# Editing a minibinder against an MmcQ-like protein

A binder to the MmcQ-like protein from Frondihabitans faced a chemically mixed site, where strands and loops placed greasy side chains close to charged ones. Covering nonpolar surface generally pays, but any polar group stripped of water needs a new partner. All structures and binding effects described here were inferred by computation, and none was observed experimentally.

Target sequence: MEQDAALDFCTNRPAAELKHPFGFETAVFTVRGKVFAIVPLDSDQASITLKCSPPDAEELVREHDAVTPGYHMNKRHWITVELDGSLPEGLEADLIDESYRLVIATLPKAQRPVA

Starting minibinder, 90 residues: SNPIKNLKANIKVNKKIIEFVEKEGISNKEIAKFIKKLIKENPLSKGMKDQLKEMAEGVLKAGDLDMSPYIKEGSKSLANDAKTMVKANQ

Co-folded model of the target and the binder:
């Protein structure tokens, strides 16, 4: 998945909003005011940072060189995925969908976007 | 209003933000509070204040994601832009 495709996929999530709170070089996608994806726009290697369950994050980091932990502290709910073409087909889109799903699950039911 | 004074204040504020986020055990809430304090205490232009307010709000939206790397890069970019503008006006 190319960077532009990842940006489009994030943009097309229900009620997704694109923000630039850290400057135009960093795209931040939110749903109902909560971050589900971060895309650095001017790095040498395209990447995306996504919410992920700790067990899935540990497995993905172990199985794929393109996946690294997106955290430096005691919380292990985020991964950084390099968009280098090395991942199985459809995995990048599935990880974006899963990040979005995990974030909307933290919302009160009445605030969750309708699919 | 003194544009050079505003630009120099912006450089100083962003350097302080970089130093603050390098501290061990700093939460996103503490980062946002520190940024809001710097906005209040320094002679920043309205545009500079608005940029830093957006950064502070963005940090609060991230939940448990460590935002220190993104804040550090954002503040480095802002400080570098301000340094360039100071040089252009001297």
């Amino acid at each position: 998945m190319e960077q532009d495709a990842a940006l489009d996929f994030c943009t097309n999530r229900p009620a997704a909003e694109l923000k630039h709170p850290f400057g135009f070089e960093t795209a931040v996608f939110t749903v109902r005011g909560k971050v589900f994806a971060i895309v650095p726009l001017d790095s040498d290697q395209a990447s995306i940072t996504l919410k992920c369950s700790p067990p899935d994050a540990e497995e993905l980091v172990r199985e794929h060189d393109a996946v690294t932990p997106g955290y430096h502290m005691n919380k292990r709910h985020w991964i950084t995925v390099e968009l280098d073409g090395s991942l199985p087909e459809g995995l990048e889109a599935d990880l974006i969908d899963e990040s979005y799903r995990l974030v909307i699950a933290t919302l009160p039911k009445a605030q969750r976007p309708v699919a | 209003s003194n544009p050079i004074k505003n630009l120099k204040a912006n450089i100083k504020v962003n350097k302080k933000i970089i130093e603050f986020v390098e501290k061990e055990g700093i939460s996103n809430k503490e980062i946002a509070k520190f940024i809001k304090k710097l906005i209040k205490e320094n002679p920043l232009s309205k545009g500079m204040k608005d940029q830093l307010k957006e950064m502070a709000e963005g940090v609060l939206k991230a939940g448990d994601l460590d935002m220190s790397p993104y804040i550090k890069e954002g503040s480095k970019s802002l400080a570098n832009d301000a340094k360039t503008m100071v040089k252009a006006n001297q």

Each mutant carried one edit to the best design so far and was compared with that design.

## V59D

This edit replaced the binder's Val59, in helix 3, with aspartate. The starting design had no reliable placement on the target, so valine's partners were unknown. The mutant underperformed in silico and was dropped. It could not be placed reliably either, leaving no contacts to explain the result.

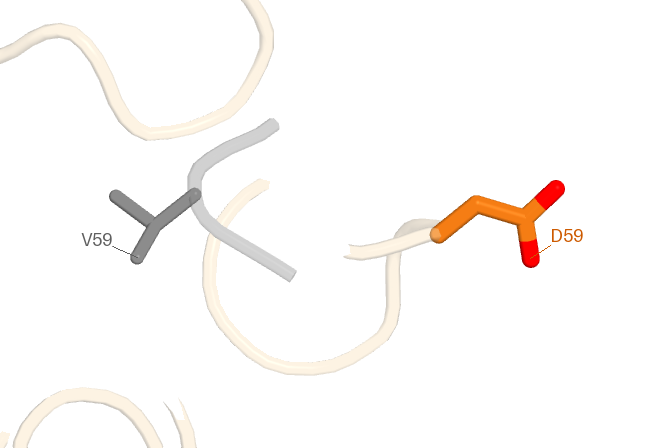
V59D, with the old binder overlaid on the new pose, the old side chain gray and the new one orange; target residues, blue in close-ups, are too distant to appear. In every panel, a dashed line is a polar contact in that particular model; the text counts only contacts that most of the models share.

## K61M

The binder's Lys61, also in helix 3 and without assignable partners, became methionine. The edit was expected to help and was carried forward. The binder now took a credible position, with Met61 against the target's Lys19 and Gly33 and its backbone hydrogen-bonded to that of target Val35. Removing a positive charge beside Lys19, while keeping a long flexible chain, probably made this approach easier.

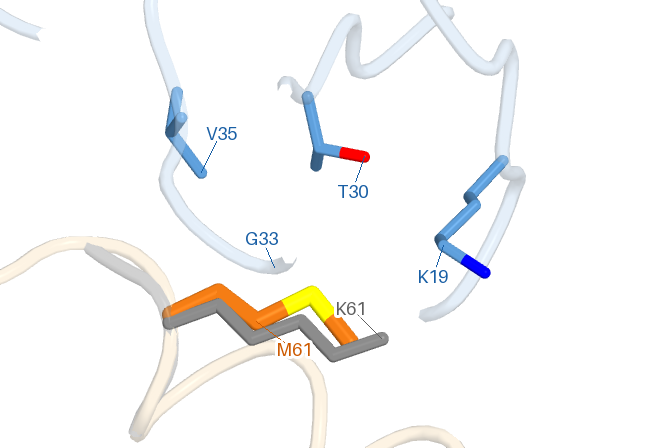
K61M with target Lys19, Thr30, Gly33 and Val35.

## L65K

Lysine replaced Leu65, a binder loop residue that rested on the target's Thr49 and Trp78. This mutant underperformed in silico, so leucine stayed. The binder's placement became uncertain again, perhaps because a charge was costly to bury where leucine had covered an aromatic ring.

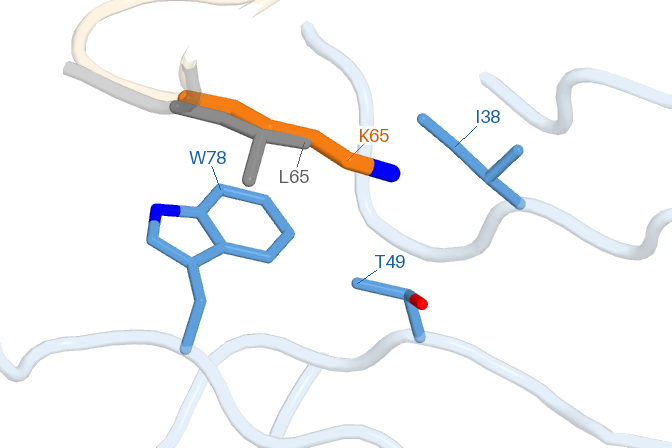
L65K, overlaid on the earlier design's pose, with target Ile38, Thr49 and Trp78.

## D66N

Asp66 in the binder's loop lay against the target's Tyr71 and His72 before becoming asparagine. The prediction was essentially unchanged, and aspartate was retained. Asn66 only grazed those residues and target Met73, suggesting that neither the charge nor the closer contact mattered much.

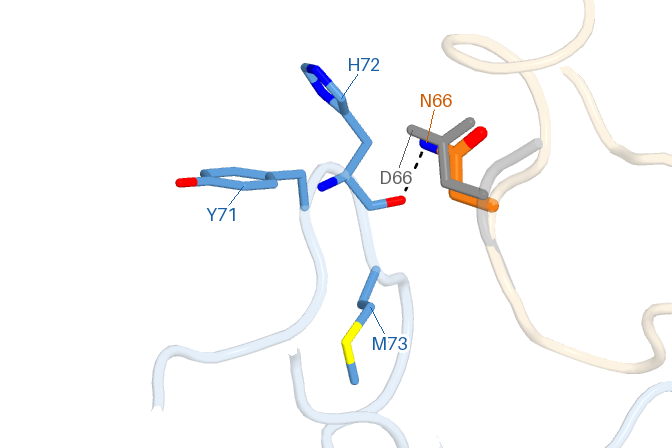
D66N with target Tyr71, His72 and Met73.

## G63D

The binder's Gly63, a loop residue with no lasting target contact, became aspartate. The mutant outperformed the best design so far in silico and replaced it. Asp63 merely brushed the target's Lys34 and Lys75, but binder Asp64 gained a salt bridge to target Lys51, and binder Gln51 a hydrogen bond to the backbone of target Pro21. Binder Glu54, Val59 and Met61 lost their respective contacts with target Pro21, Phe22 and Gly33. Extra negative charge near several lysines may have settled the loop differently.

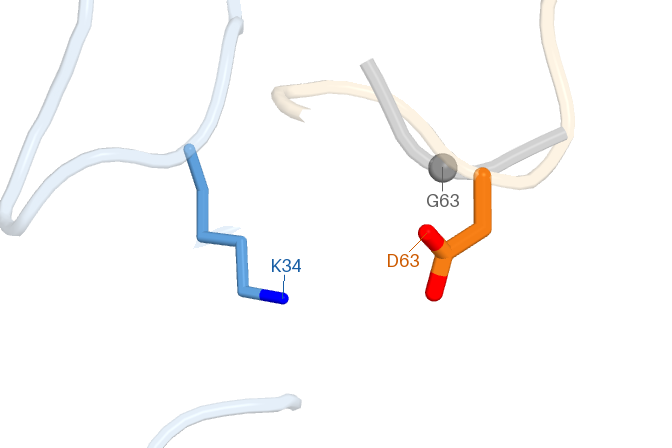
G63D with target Lys34.

## N6E

In helix 1, the binder's Asn6 had no regular partner on the target and was changed to glutamate. The edit was neutral in silico and was not kept. Glu6 also stayed out of the interface, and binder Asp66 lost its contact with target His72 at no apparent cost.

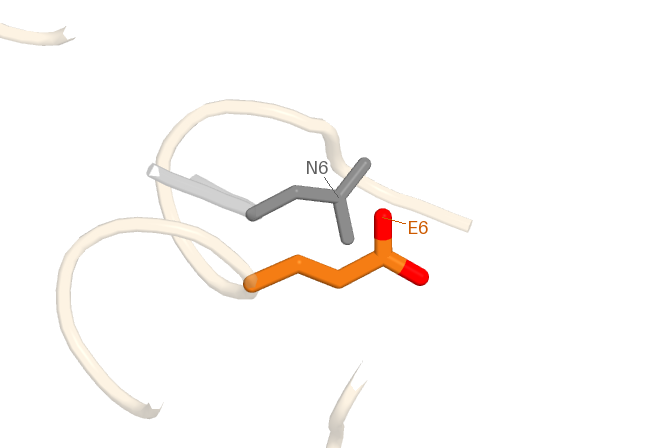
N6E, with no target residue near enough to draw.

## M61N

Asparagine replaced the binder's Met61, which touched target Lys19 and shared a backbone hydrogen bond with target Val35. The edit was expected to hurt and was discarded. Asn61 kept that bond and added another to the backbone of target Gly33, but left Lys19. Binder Gln51 lost its hydrogen bond, while Glu54 and Val59 regained their earlier contacts. A short polar side chain apparently could not substitute for methionine's nonpolar reach.

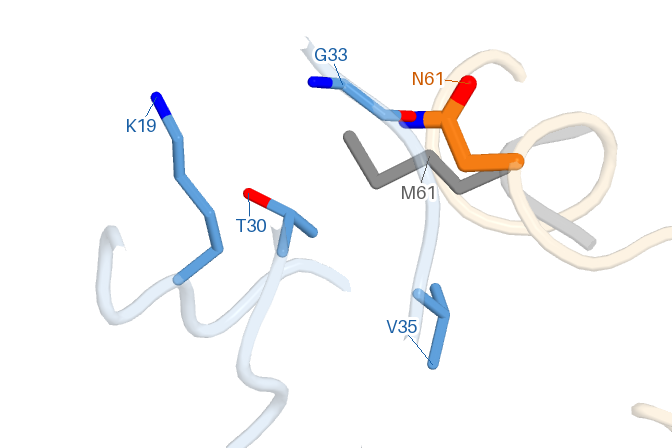
M61N with target Lys19, Thr30, Gly33 and Val35.

## E73K

This edit reversed the charge of the binder's Glu73, in helix 4, which had no persistent target contact. In silico the mutant outperformed its parent, becoming the best design so far. Lys73 formed a salt bridge with the target's Asp42, plausibly turning repulsion between two acids into attraction.

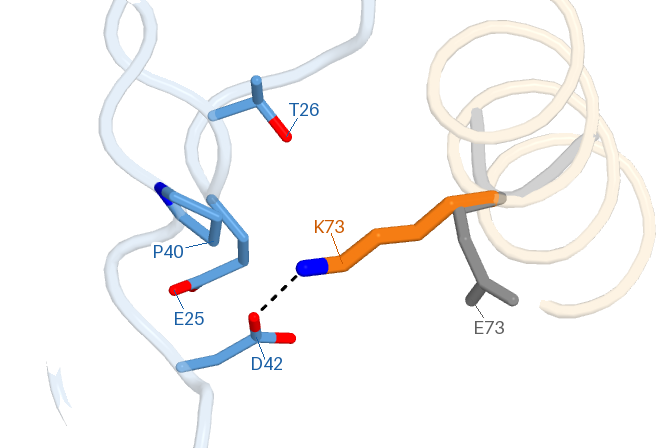
E73K with target Glu25, Thr26, Pro40 and Asp42.

## A62E

Ala62, in the binder's loop, sat against the target's Val35 and Trp78 and was enlarged to glutamate. The mutant underperformed in silico and was set aside. Glu62 kept both partners, and its neighbours gained contacts, including a backbone hydrogen bond from binder Asp63 to target Lys75. However, binder Met61 now leaned on Val35 without their backbone hydrogen bond. The larger, charged residue may have pushed the two backbones out of alignment.

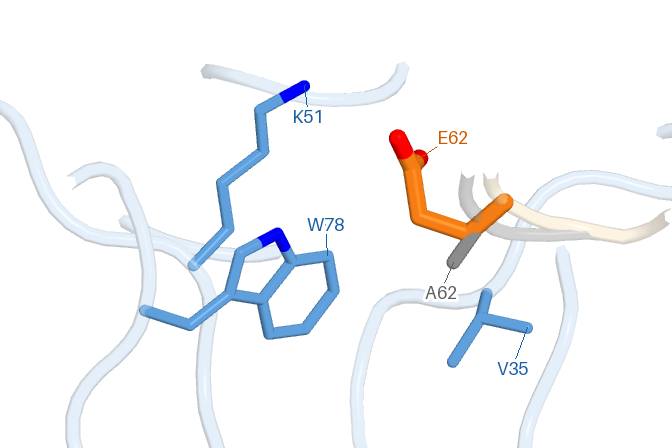
A62E with target Val35, Lys51 and Trp78.

## E54L

Leucine replaced the binder's Glu54, in helix 3, whose contact with target Pro21 had come and gone between models. No real difference was predicted, so glutamate remained. Leu54 only skimmed Pro21 and probably buried too little surface to matter.

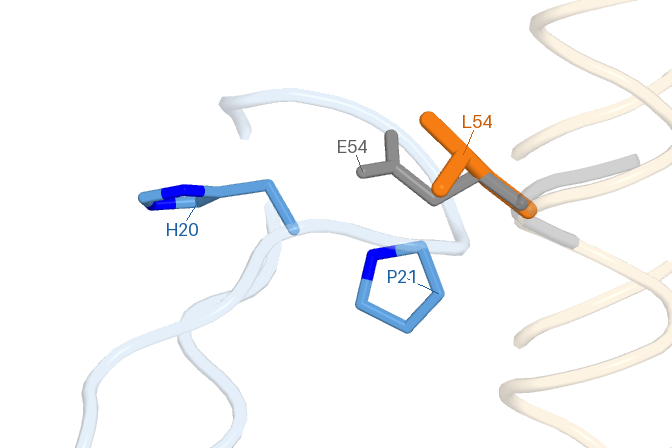
E54L with target His20 and Pro21.

## M67W

The binder's Met67, in helix 4, rested on target Phe22 and was exchanged for tryptophan. The mutant ran about level with its parent in silico and was not adopted. Trp67 reached target Val35 and Ile38 as well as Phe22, and binder Tyr70 met target Tyr71. The contacts did not explain why this extra packing brought no gain.

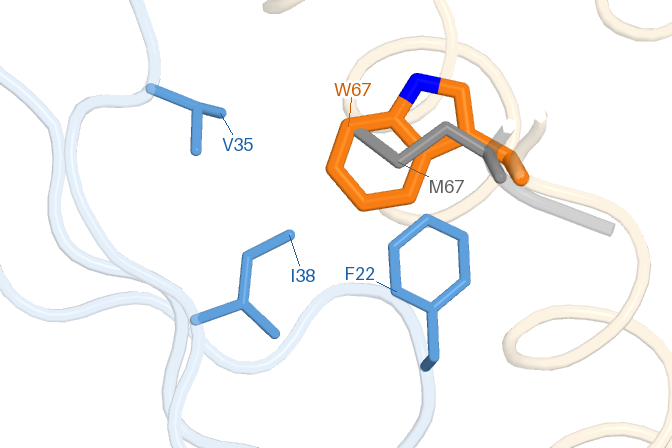
M67W with target Phe22, Val35 and Ile38.

## L65V

The binder's Leu65, lying on target Thr49 and Trp78, was shortened to valine. This was expected to hurt, and leucine was kept. Val65 held Trp78 but lost Thr49, although binder Tyr70 picked up target Thor26's position in the strands, Thr26. Nonpolar character alone seemed insufficient without leucine's length and shape.

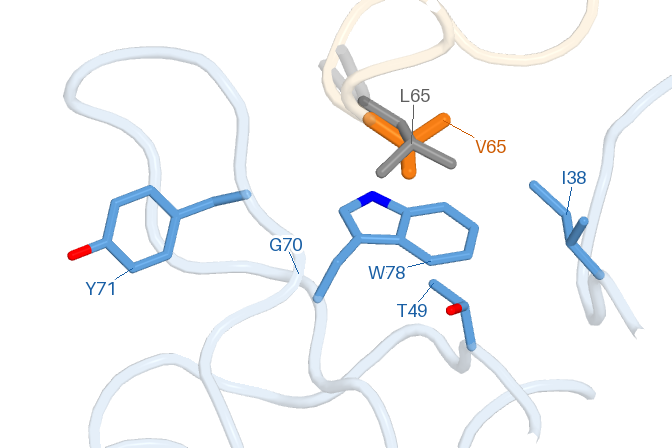
L65V with target Ile38, Thr49, Tyr71 and Trp78.

## Y70L

Leucine replaced Tyr70 in the binder's helix 4, where the ring had covered target Phe22 and Ile38 and the residue had hydrogen-bonded to target Thr49. The mutant underperformed in silico and was dropped. Leu70 kept both nonpolar partners and, along with binder Leu65, gained target Tyr71. Losing the hydrogen bond or the flat ring probably outweighed those additions.

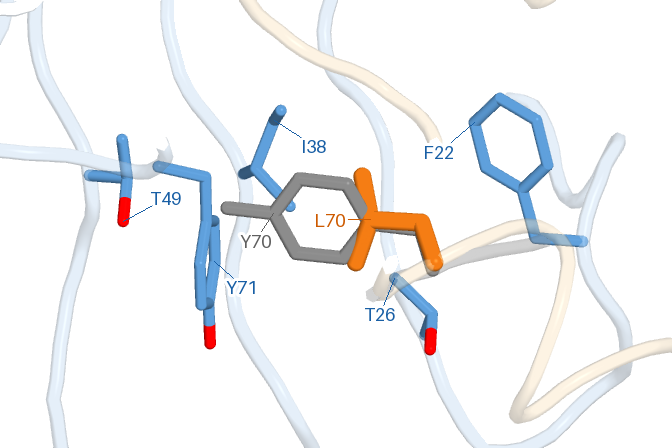
Y70L with target Phe22, Ile38, Thr49 and Tyr71.

## Y70N

The same binder tyrosine, engaging target Phe22, Ile38 and Thr49, next became asparagine. The edit was expected to hurt, so tyrosine stayed. Asn70 touched only Phe22. Although able to form hydrogen bonds, it was presumably too short to reach the other partners.

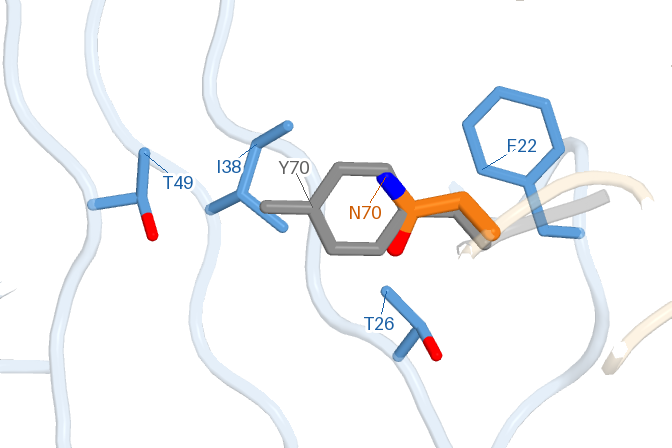
Y70N with target Phe22, Thr26, Ile38 and Thr49.

## I71V

The binder's Ile71, in helix 4 against target Phe22, was trimmed to valine. This mutant outperformed the best design so far in silico and was carried forward. Val71 touched the same ring, so the contacts offered no explanation, though the smaller side chain may have fitted more easily.

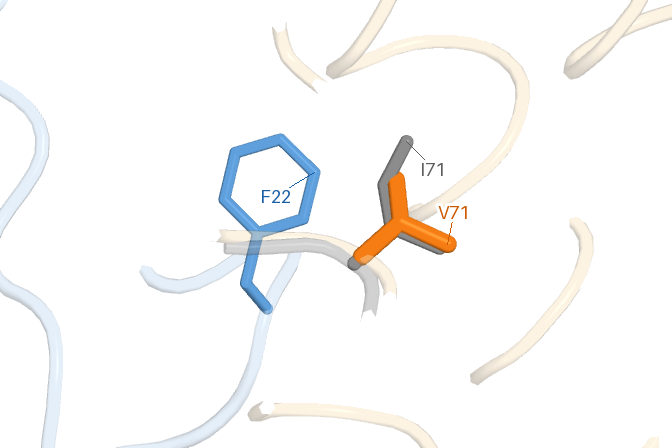
I71V with target Phe22.

## M61I

Isoleucine replaced the binder's Met61, which lay along target Lys19 and paired with the backbone of target Val35. The mutant underperformed by a wide margin in silico and was discarded. Ile61 touched Val35 but lost both the backbone hydrogen bond and Lys19, while binder Glu54 regained target Pro21. Isoleucine branches right beside the backbone, which may have obstructed the close approach that methionine allowed.

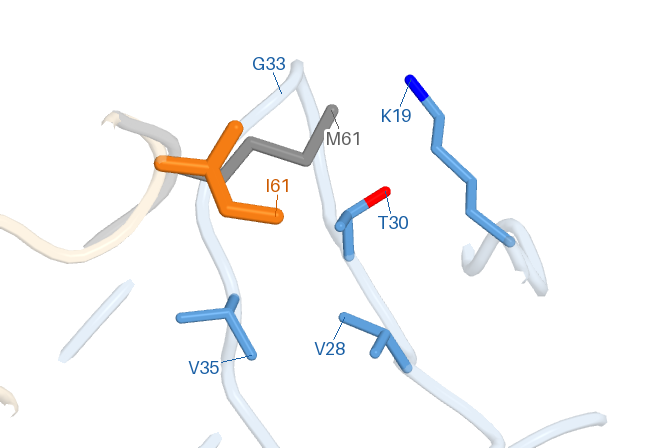
M61I with target Lys19, Val28, Thr30, Gly33 and Val35.

## L65K in the Val71 background

Lysine again replaced the binder's Leu65, still against target Thr49 and Trp78, now with G63D, E73K and I71V present. The edit was expected to hurt and was not kept. This time the binder could be placed, with Lys65 touching target Ile38 and Trp78 but not Thr49, and binder Glu54 meeting target Pro21. A charged tip probably suited this largely nonpolar patch poorly.

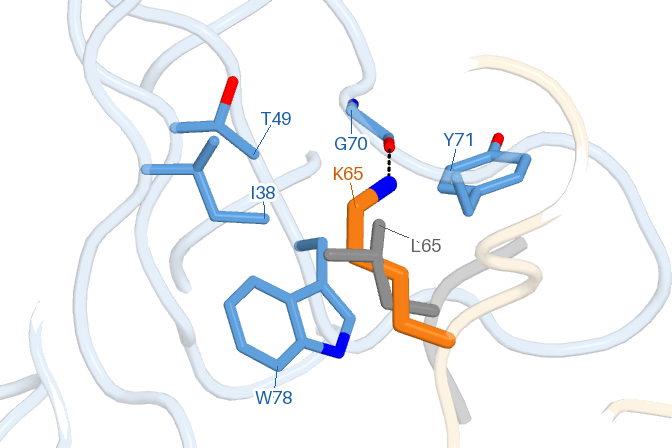
L65K with target Ile38, Thr49, Tyr71 and Trp78.

## The best design overall

The best design combined K61M, G63D, E73K and I71V. It far outperformed the start in silico, and its interface was predicted with confidence.

Final sequence: SNPIKNLKANIKVNKKIIEFVEKEGISNKEIAKFIKKLIKENPLSKGMKDQLKEMAEGVLMADDLDMSPYVKKGSKSLANDAKTMVKANQ

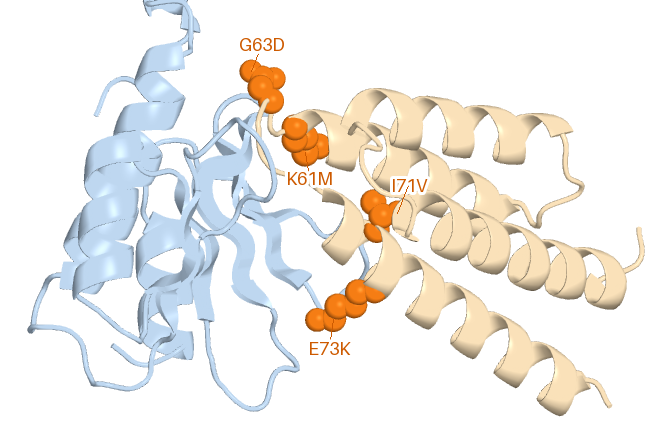
The final complex, with the target pale blue, the binder pale orange and side chains that differ from the start as orange spheres.

## What the predictions favored

The predictions favored nonpolar cover for the target's Phe22, supplied by binder Met55, Val59, Met67, Tyr70 and Val71, with Met67 and Tyr70 also reaching target Ile38. Tyrosine was preferred at position 70, although its hydrogen bond to target Thr49 was absent from the final model. Binder position 61 favored a long, unbranched, uncharged side chain beside target Lys19, with its backbone paired to target Val35. Small alanine suited position 62, and leucine at 65 spanned target Thr49 and Trp78.

Around this core, the models favored complementary charges. In the final complex, binder Asp63, Asp64 and Lys73 formed salt bridges with target Lys34, Lys51 and Asp42, respectively. The predictions argued against charge at binder positions 59, 61, 62 and 65, shorter side chains at 61, 65 and 70, and especially isoleucine at 61.